Designing a minibinder against the Archangiaceae immunity MXAN-0049 protein domain-containing protein

Target sequence, possibly one domain of the protein: MLEYTLSMGIPVVHRRVVSLFERLGLDREVQFLPAEVEGQTEPWFIINTLQVIRCIDDARCEEVFYWQPEDERPDKLGEYQNVRGLKVDPEKIGGANIFRPWGWLVAFLVSERVKQAMEDEGITGIDFTPV

Starting binder: MITIKFKKSELKNPETAIFLLEQLVAELSGEDPEAIKQIKELIEEFSGGKKNFEPAEDADEDSDEFTFNVKPKN

Backbone model:
């Protein structure tokens, strides 16, 4: 089973993405917050991804860096400072379709089911990278 | 420009809400000090161990609703 990370800044999506996620039954995995985009007449939304899963497979990643005590960020100890070549353990994910990896929330992860559905819908502006 | 409007009580999951708010601070850095201050206060509130995102019983509706204007960096 393949999982994918998305490359996007603030996760702002067009209403058609919201509709797609609802048709896929994913409205419990994410929360949509309304946004207005200047120059656009149709609705846009910010995505709050509600699931955080401890799924990073450190050994398969190209490289991982952890926060250290000398960094003076006790709130971050045990979390990743950086991850290169992110890989996840598919056995940890179960049936989740939209989530962020525990300790590295900058990654926005989707299942192949979601990736394929977005591609079939013609959603543009998103790059998918296997993890 | 993106205008984001939400109620504090609508945000689900404190961990992911904090992350979302941190993303907003990064996009607002140096452009709106009052909005940044409001967001940081929300982050501190969620980090303080509240179990849910309900407004205080005596809070008025203005204190629960937030509007931020974000300029895309691209």
């Amino acid at each position: 089973m393949l999982e994918y990370t998305l490359s996007m800044g603030i996760p702002v999506v067009h209403r058609r993405v919201v509709s797609l996620f609802e048709r896929l039954g994913l409205d419990r995995e994410v929360q949509f917050l309304p946004a207005e985009v200047e120059g656009q007449t149709e609705p846009w939304f910010i995505i709050n991804t509600l699931q955080v899963i401890r799924c990073i497979d450190d050994a398969r990643c190209e490289e991982v860096f952890y926060w250290q005590p000398e960094d003076e960020r006790p709130d971050k100890l045990g979390e990743y400072q950086n991850v290169r070549g992110l890989k996840v353990d598919p056995e940890k994910i179960g049936g989740a379709n939209i989530f962020r990896p525990w300790g590295w929330l900058v990654a926005f992860l989707v299942s192949e089911r979601v990736k394929q559905a977005m591609e079939d819908e013609g959603i543009t502006g998103i790059d998918f990278t296997p993890v | 420009m993106i205008t984001i409007k939400f109620k504090k009580s609508e945000l689900k999951n404190p961990e992911t809400a904090i992350f979302l708010l941190e993303q907003l601070v990064a996009e607002l850095s140096g452009e709106d000090p009052e909005a940044i201050k409001q967001i940081k206060e929300l982050i501190e509130e969620f980090s303080g161990g509240k179990k849910n995102f309900e407004p205080a019983e005596d809070a008025d509706e203005d204190s629960d609703e937030f509007t931020f204007n974000v300029k895309p960096k691209n």

All structures and effects on binding described here come from computation, not from experiment.

1. The first step makes two swaps in the starting binder, I4M and T16K. Ile4, on the first strand, rests against target Ile46, while Thr16, in the helix, hydrogen-bonds to target Asn48 and touches Thr49 and Leu50. The variant scores far below its parent, the best design so far, and is dropped. No reliable bound arrangement emerges. A long lysine may not fit where threonine makes its short hydrogen bond, though either swap could be responsible.

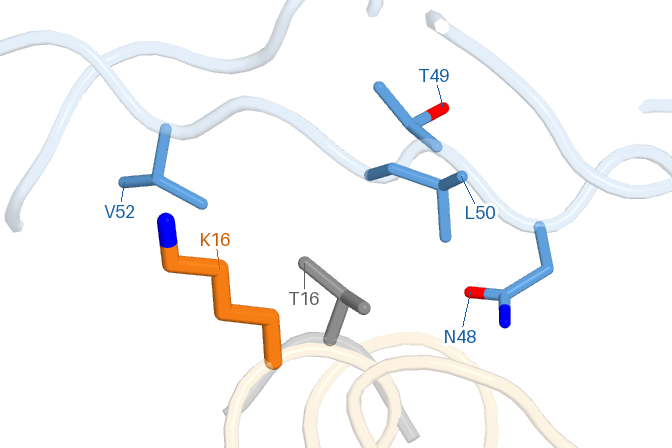
T16K beside target Asn48, Thr49 and Leu50, with the old side chain gray, the new one orange and target residues blue. Each close-up shows one of several predicted models, with close polar atoms joined by dashes; some don't hold up in repeat predictions, and the text doesn't count them.

2. I4Y and F19I change the strand's contact with target Ile46 and the helix ring that lies against target Arg100, Leu105 and Val106. Together they score below the parent. The binder's placement becomes uncertain, so new contacts cannot be read, but isoleucine plausibly covers that patch less fully than a flat ring.

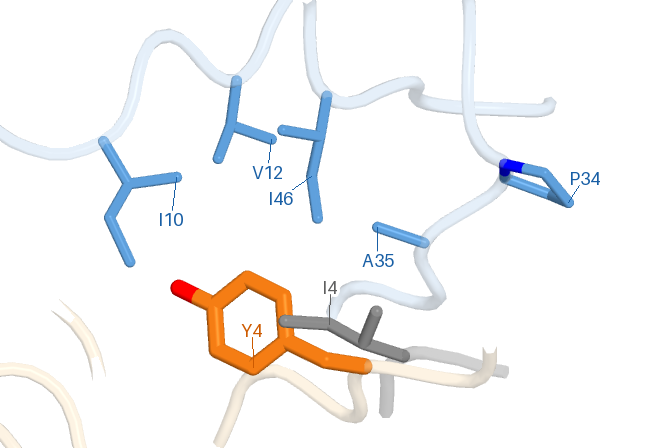
I4Y near target Ile10, Ala35 and Ile46.

3. F6E, F19L and L20F come next. Phe6 grazes target Leu33, Phe19 covers the target's Leu105 patch, and Leu20 meets target Ile46. The result scores far below the parent and has no dependable pose. A charge beside Leu33 and a bulky ring beside Ile46 are both possible costs.

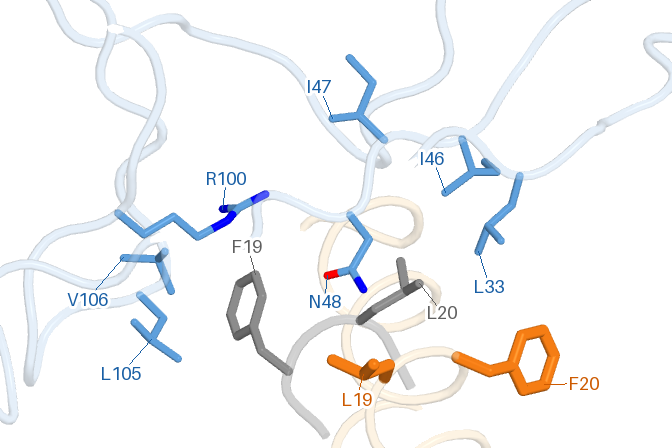
L20F and F19L, laid onto the parent's pose, near target Ile46, Arg100 and Leu105.

4. T3Y alters a strand residue whose backbone pairs with that of target Glu36, and L11V shortens a loop residue touching target Leu33. This pair scores below the parent. The complex is too uncertain to explain why, although valine may fall short of Leu33.

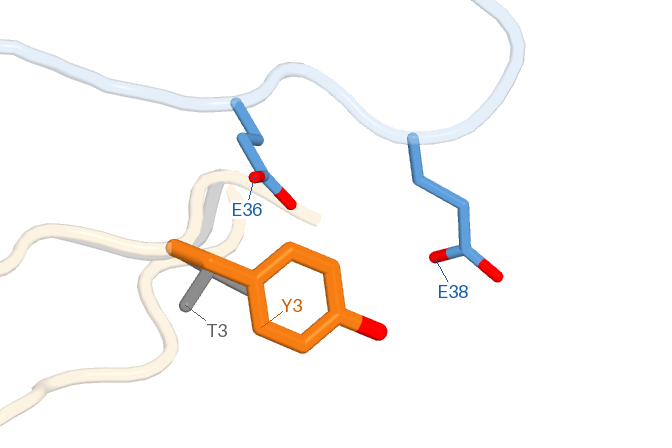
T3Y alongside target Glu36 and Glu38.

5. This step combines I2Q, L11H and F19L. Ile2 lightly brushes target Val12 and Ala35 through Val37, Leu11 touches target Leu33, and Phe19 lies on the target's Leu105 patch. The design scores below the parent. In a shifted pose, Gln2 meets Val12 and His11 keeps Leu33, but Leu19 moves to target Leu50. Binder Lys12 loses its contact with target Gln31 and its backbone hydrogen bonds to Gln31 and Asn48, suggesting that the shift loosens the loop.

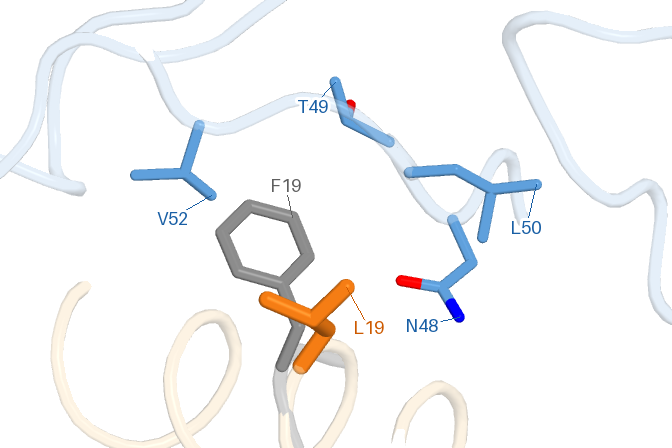
F19L near target Asn48, Leu50 and Val52, with the old binder laid onto the new pose.

6. L11A and F19S trim the side chains that meet target Leu33 and the target's Arg100, Leu105 and Val106, respectively. The trimmed binder scores far below the parent and cannot be placed with confidence. Removing so much hydrophobic surface at two sites at once is a likely cause.

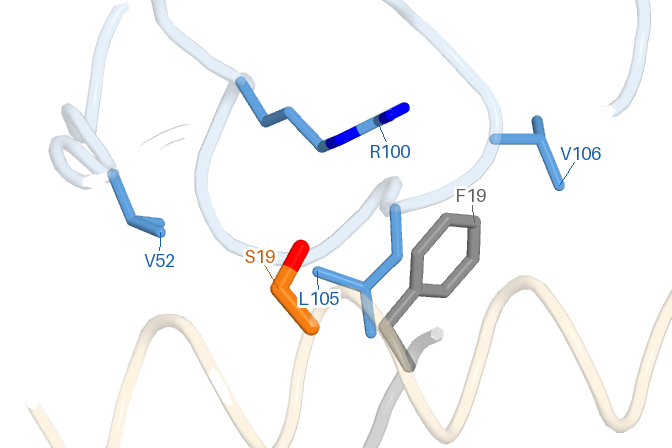
F19S opposite target Arg100, Leu105 and Val106.

7. Three swaps follow: I4K, L20R and E27N. Ile4 and Leu20 both lean on target Ile46, and Glu27, farther along the helix, touches target Ile10. They score far below the parent, with no trustworthy pose. Two positive charges around hydrophobic Ile46 would probably shed water without finding partners.

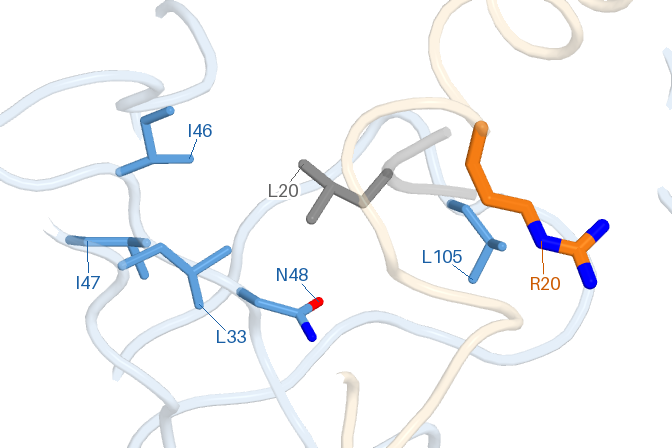
L20R near target Leu33, Ile46 and Asn48.

8. K12D and T16D introduce two aspartates. Lys12 bonds through its backbone to target Gln31 and Asn48 and lies against Gln31 and Leu50, while Thr16 also bonds to Asn48. This variant scores far below the parent. Its pose is unresolved, but short, charged aspartates may be poor substitutes for the nonpolar parts of lysine and threonine beside Leu50.

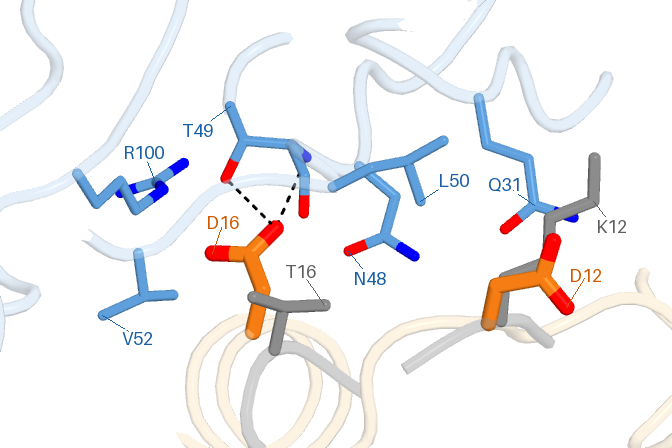
T16D and K12D around target Gln31, Asn48 and Leu50.

9. M1V, E15V and F19M replace residues touching target Glu38, Val52 and the Leu105 patch, respectively. The combination scores below the parent. Val1 keeps the backbone hydrogen bonds with Glu38, Met19 keeps the ring's partners, and binder Ile2 gains target Val37. Val15, however, only skims Val52 and Leu105. Looser helix packing may contribute, but the contacts change too little for a clear explanation.

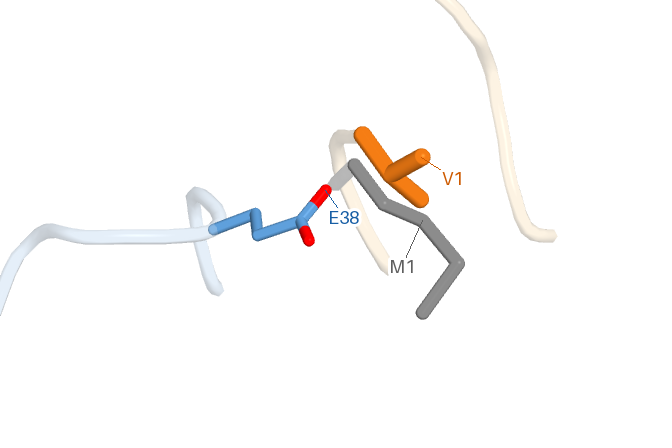
M1V next to target Glu38.

10. M1Y, I2F and N13W add aromatic rings. Met1 pairs with target Glu38, Ile2 sits loosely by target Val12 and the neighboring strand, and Asn13 hydrogen-bonds to the backbone of target Leu50. The step scores below the parent and yields no reliable complex. Losing the asparagine bond or crowding the strand could account for it.

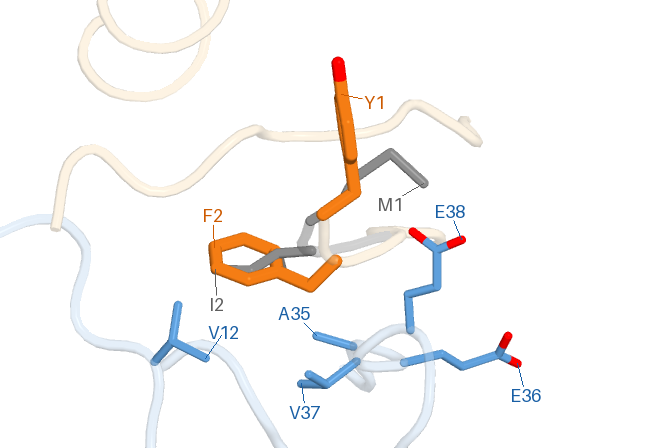
I2F and M1Y near target Val12, Val37 and Glu38.

11. I4Y returns with E15L, at positions that touch target Ile46 and Val52, respectively. The pair scores below the parent. Both keep those partners, with Tyr4 adding target Ile10 and Leu15 adding target Leu105, while binder Thr16 loses target Leu50. The added contacts do not explain the decline, though the lost one hints that the helix sits less well.

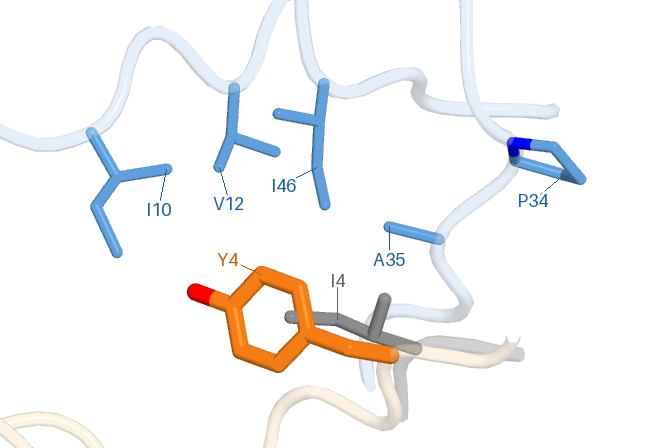
I4Y among target Ile10, Val12 and Ile46.

12. K12D and N13L change adjacent loop residues, the lysine lying against target Gln31 and Leu50 and the asparagine bonding to the Leu50 backbone. This design scores below the parent, and its placement is uncertain. Leucine cannot make a side-chain hydrogen bond, which may matter, but the aspartate could also be at fault.

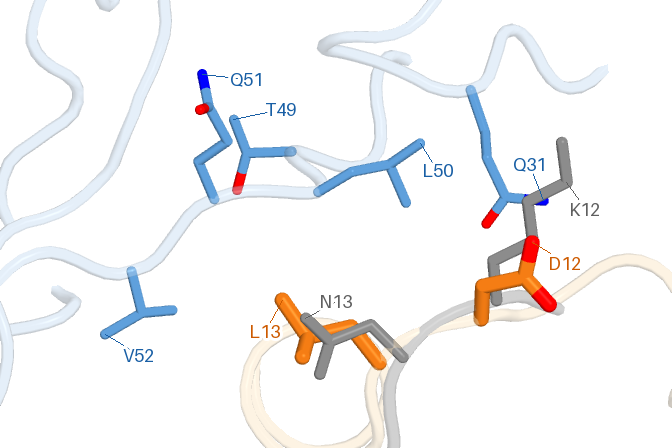
K12D and N13L beside target Gln31, Leu50 and Gln51.

13. F19K and E27K put two lysines on the helix, replacing the ring on target Arg100, Leu105 and Val106 and the glutamate against target Ile10. The variant scores far above the parent, and both swaps carry forward. Lys27 hydrogen-bonds to the backbone of target Met8 and lies along Pro11, while Lys19 retains only Leu105. Binder Ile4, Phe6 and Glu15 gain target Ala35, Leu33 and Leu105, respectively; binder Leu11, Glu15 and Thr16 lose target Leu33, Val52 and Leu50. Lysine can donate a bond to a backbone carbonyl where glutamate cannot, a plausible source of the gain, although neither swap is tested alone.

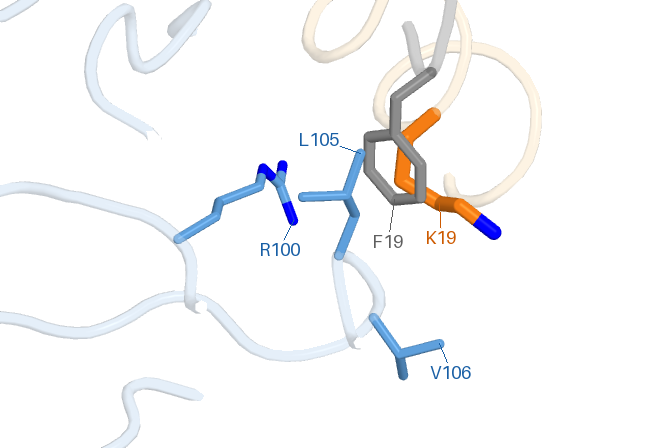
F19K facing target Arg100, Leu105 and Val106.

14. The new parent receives M1V, E10Q and L28P. Met1 pairs with target Glu38, the Glu10 backbone bonds to target Gln31, and Leu28 touches target Ile10. The result scores far below the parent, without a credible pose. Proline disrupting the helix is the likeliest reason, since Val1 keeps its contacts in step 9 and glutamine could preserve a backbone bond.

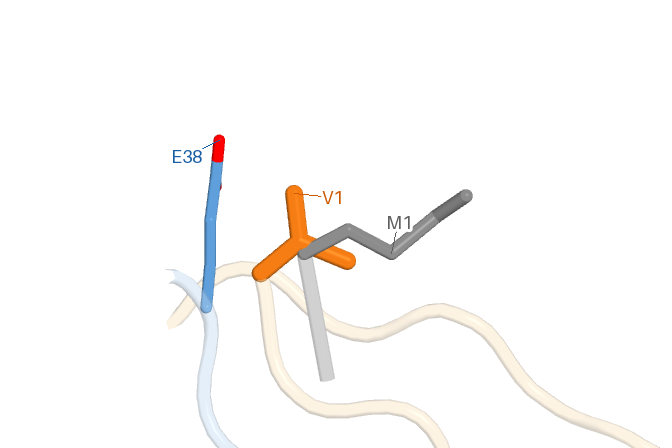
M1V with target Glu38.

15. K19N, L20T and L24Y all lie in the helix. Lys19 touches target Leu105, Leu20 spans target Ile46, Ile47 and Asn48, and Leu24 meets target Pro11. These swaps score below the parent. Asn19 keeps Leu105, Thr20 hydrogen-bonds to target Arg100, and Tyr24 bonds to the Pro11 backbone while touching Pro11 and Ile46. Binder Leu11 regains target Leu33, but binder Glu15 and Leu28 lose target Leu105 and Ile10. The new hydrogen bonds apparently do not repay the lost hydrophobic packing.

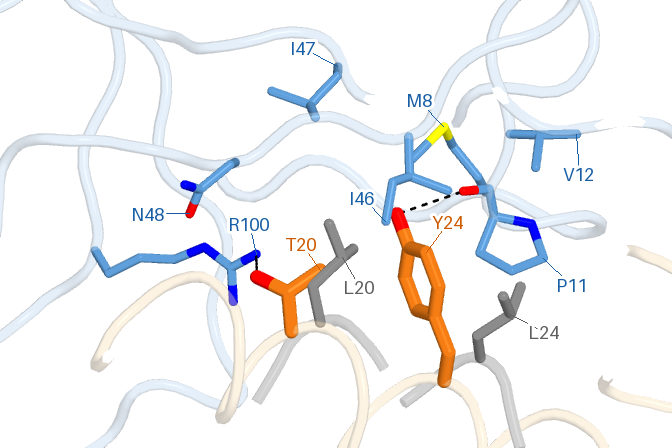
L24Y and L20T near target Pro11, Ile46 and Arg100.

16. K19F, L28F and F68M change the lysine on target Leu105, the leucine on target Ile10, and a second-strand residue with no lasting target contact. This design scores above the parent and replaces it. Phe19 again covers target Arg100, Leu105 and Val106, Phe28 keeps Ile10, and Met68 makes no consistent contact. Binder Gln23 loses hydrogen bonds to Arg100 and the Val106 backbone. Broader aromatic packing may outweigh that loss, though the swaps' contributions cannot be separated.

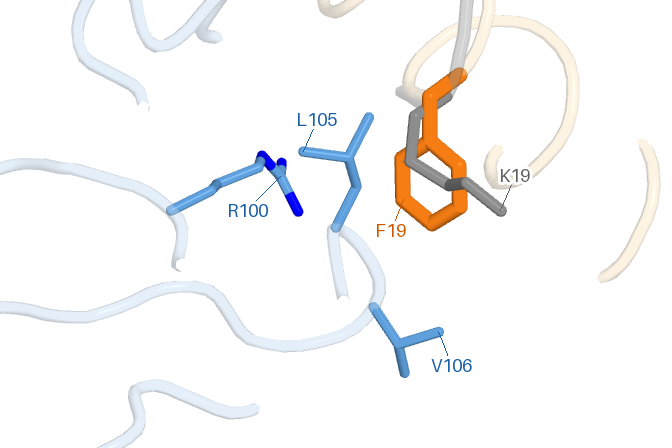
K19F against target Arg100, Leu105 and Val106.

The best design overall comes from step 16. It carries E27K, L28F and F68M, with position 19 back to phenylalanine, and it scores far above the start with a confidently predicted interface.

Final binder: MITIKFKKSELKNPETAIFLLEQLVAKFSGEDPEAIKQIKELIEEFSGGKKNFEPAEDADEDSDEFTMNVKPKN

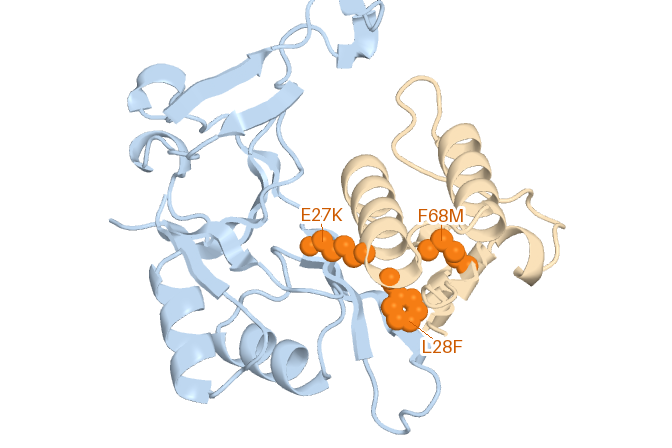
The whole final complex, with the target pale blue, the binder pale orange and side chains that differ from the start as orange spheres.

The predictions favor a binder that meets this target with a strand, a loop and a helix, although every step changes several residues, so preferences at single positions are inferences. Binder Met1 and Thr3 pair through their backbones with target Glu38 and Glu36. Beside them, hydrophobic Ile4 covers target Ala35 and Ile46, and Phe6 covers target Leu33. Binder Glu10, Lys12, Asn13, Thr16 and Ala17 form a hydrogen-bond network with target Gln31 and Asn48 through Leu50, where small, neutral polar side chains appear to suit positions 13 and 16.

Along the helix, the predictions favor leucine at 20 against target Ile46, leucine at 24 against target Pro11, and a large hydrophobic residue at 28 against target Ile10. Lysine at 27 reaches the backbone of target Met8 and appears in both improved designs. At 19, phenylalanine covers target Arg100, Leu105 and Val106, although lysine is tolerated alongside Lys27. Met68 has no evident interface role.

Changes to avoid, on these predictions, are charges at binder positions 4, 6, 16 and 20, hydrophobic replacements for Asn13, aspartate at 12, shrinking 11 and 19 together, and proline in the helix. Extra contacts or hydrogen bonds do not ensure better predicted binding when existing packing is lost.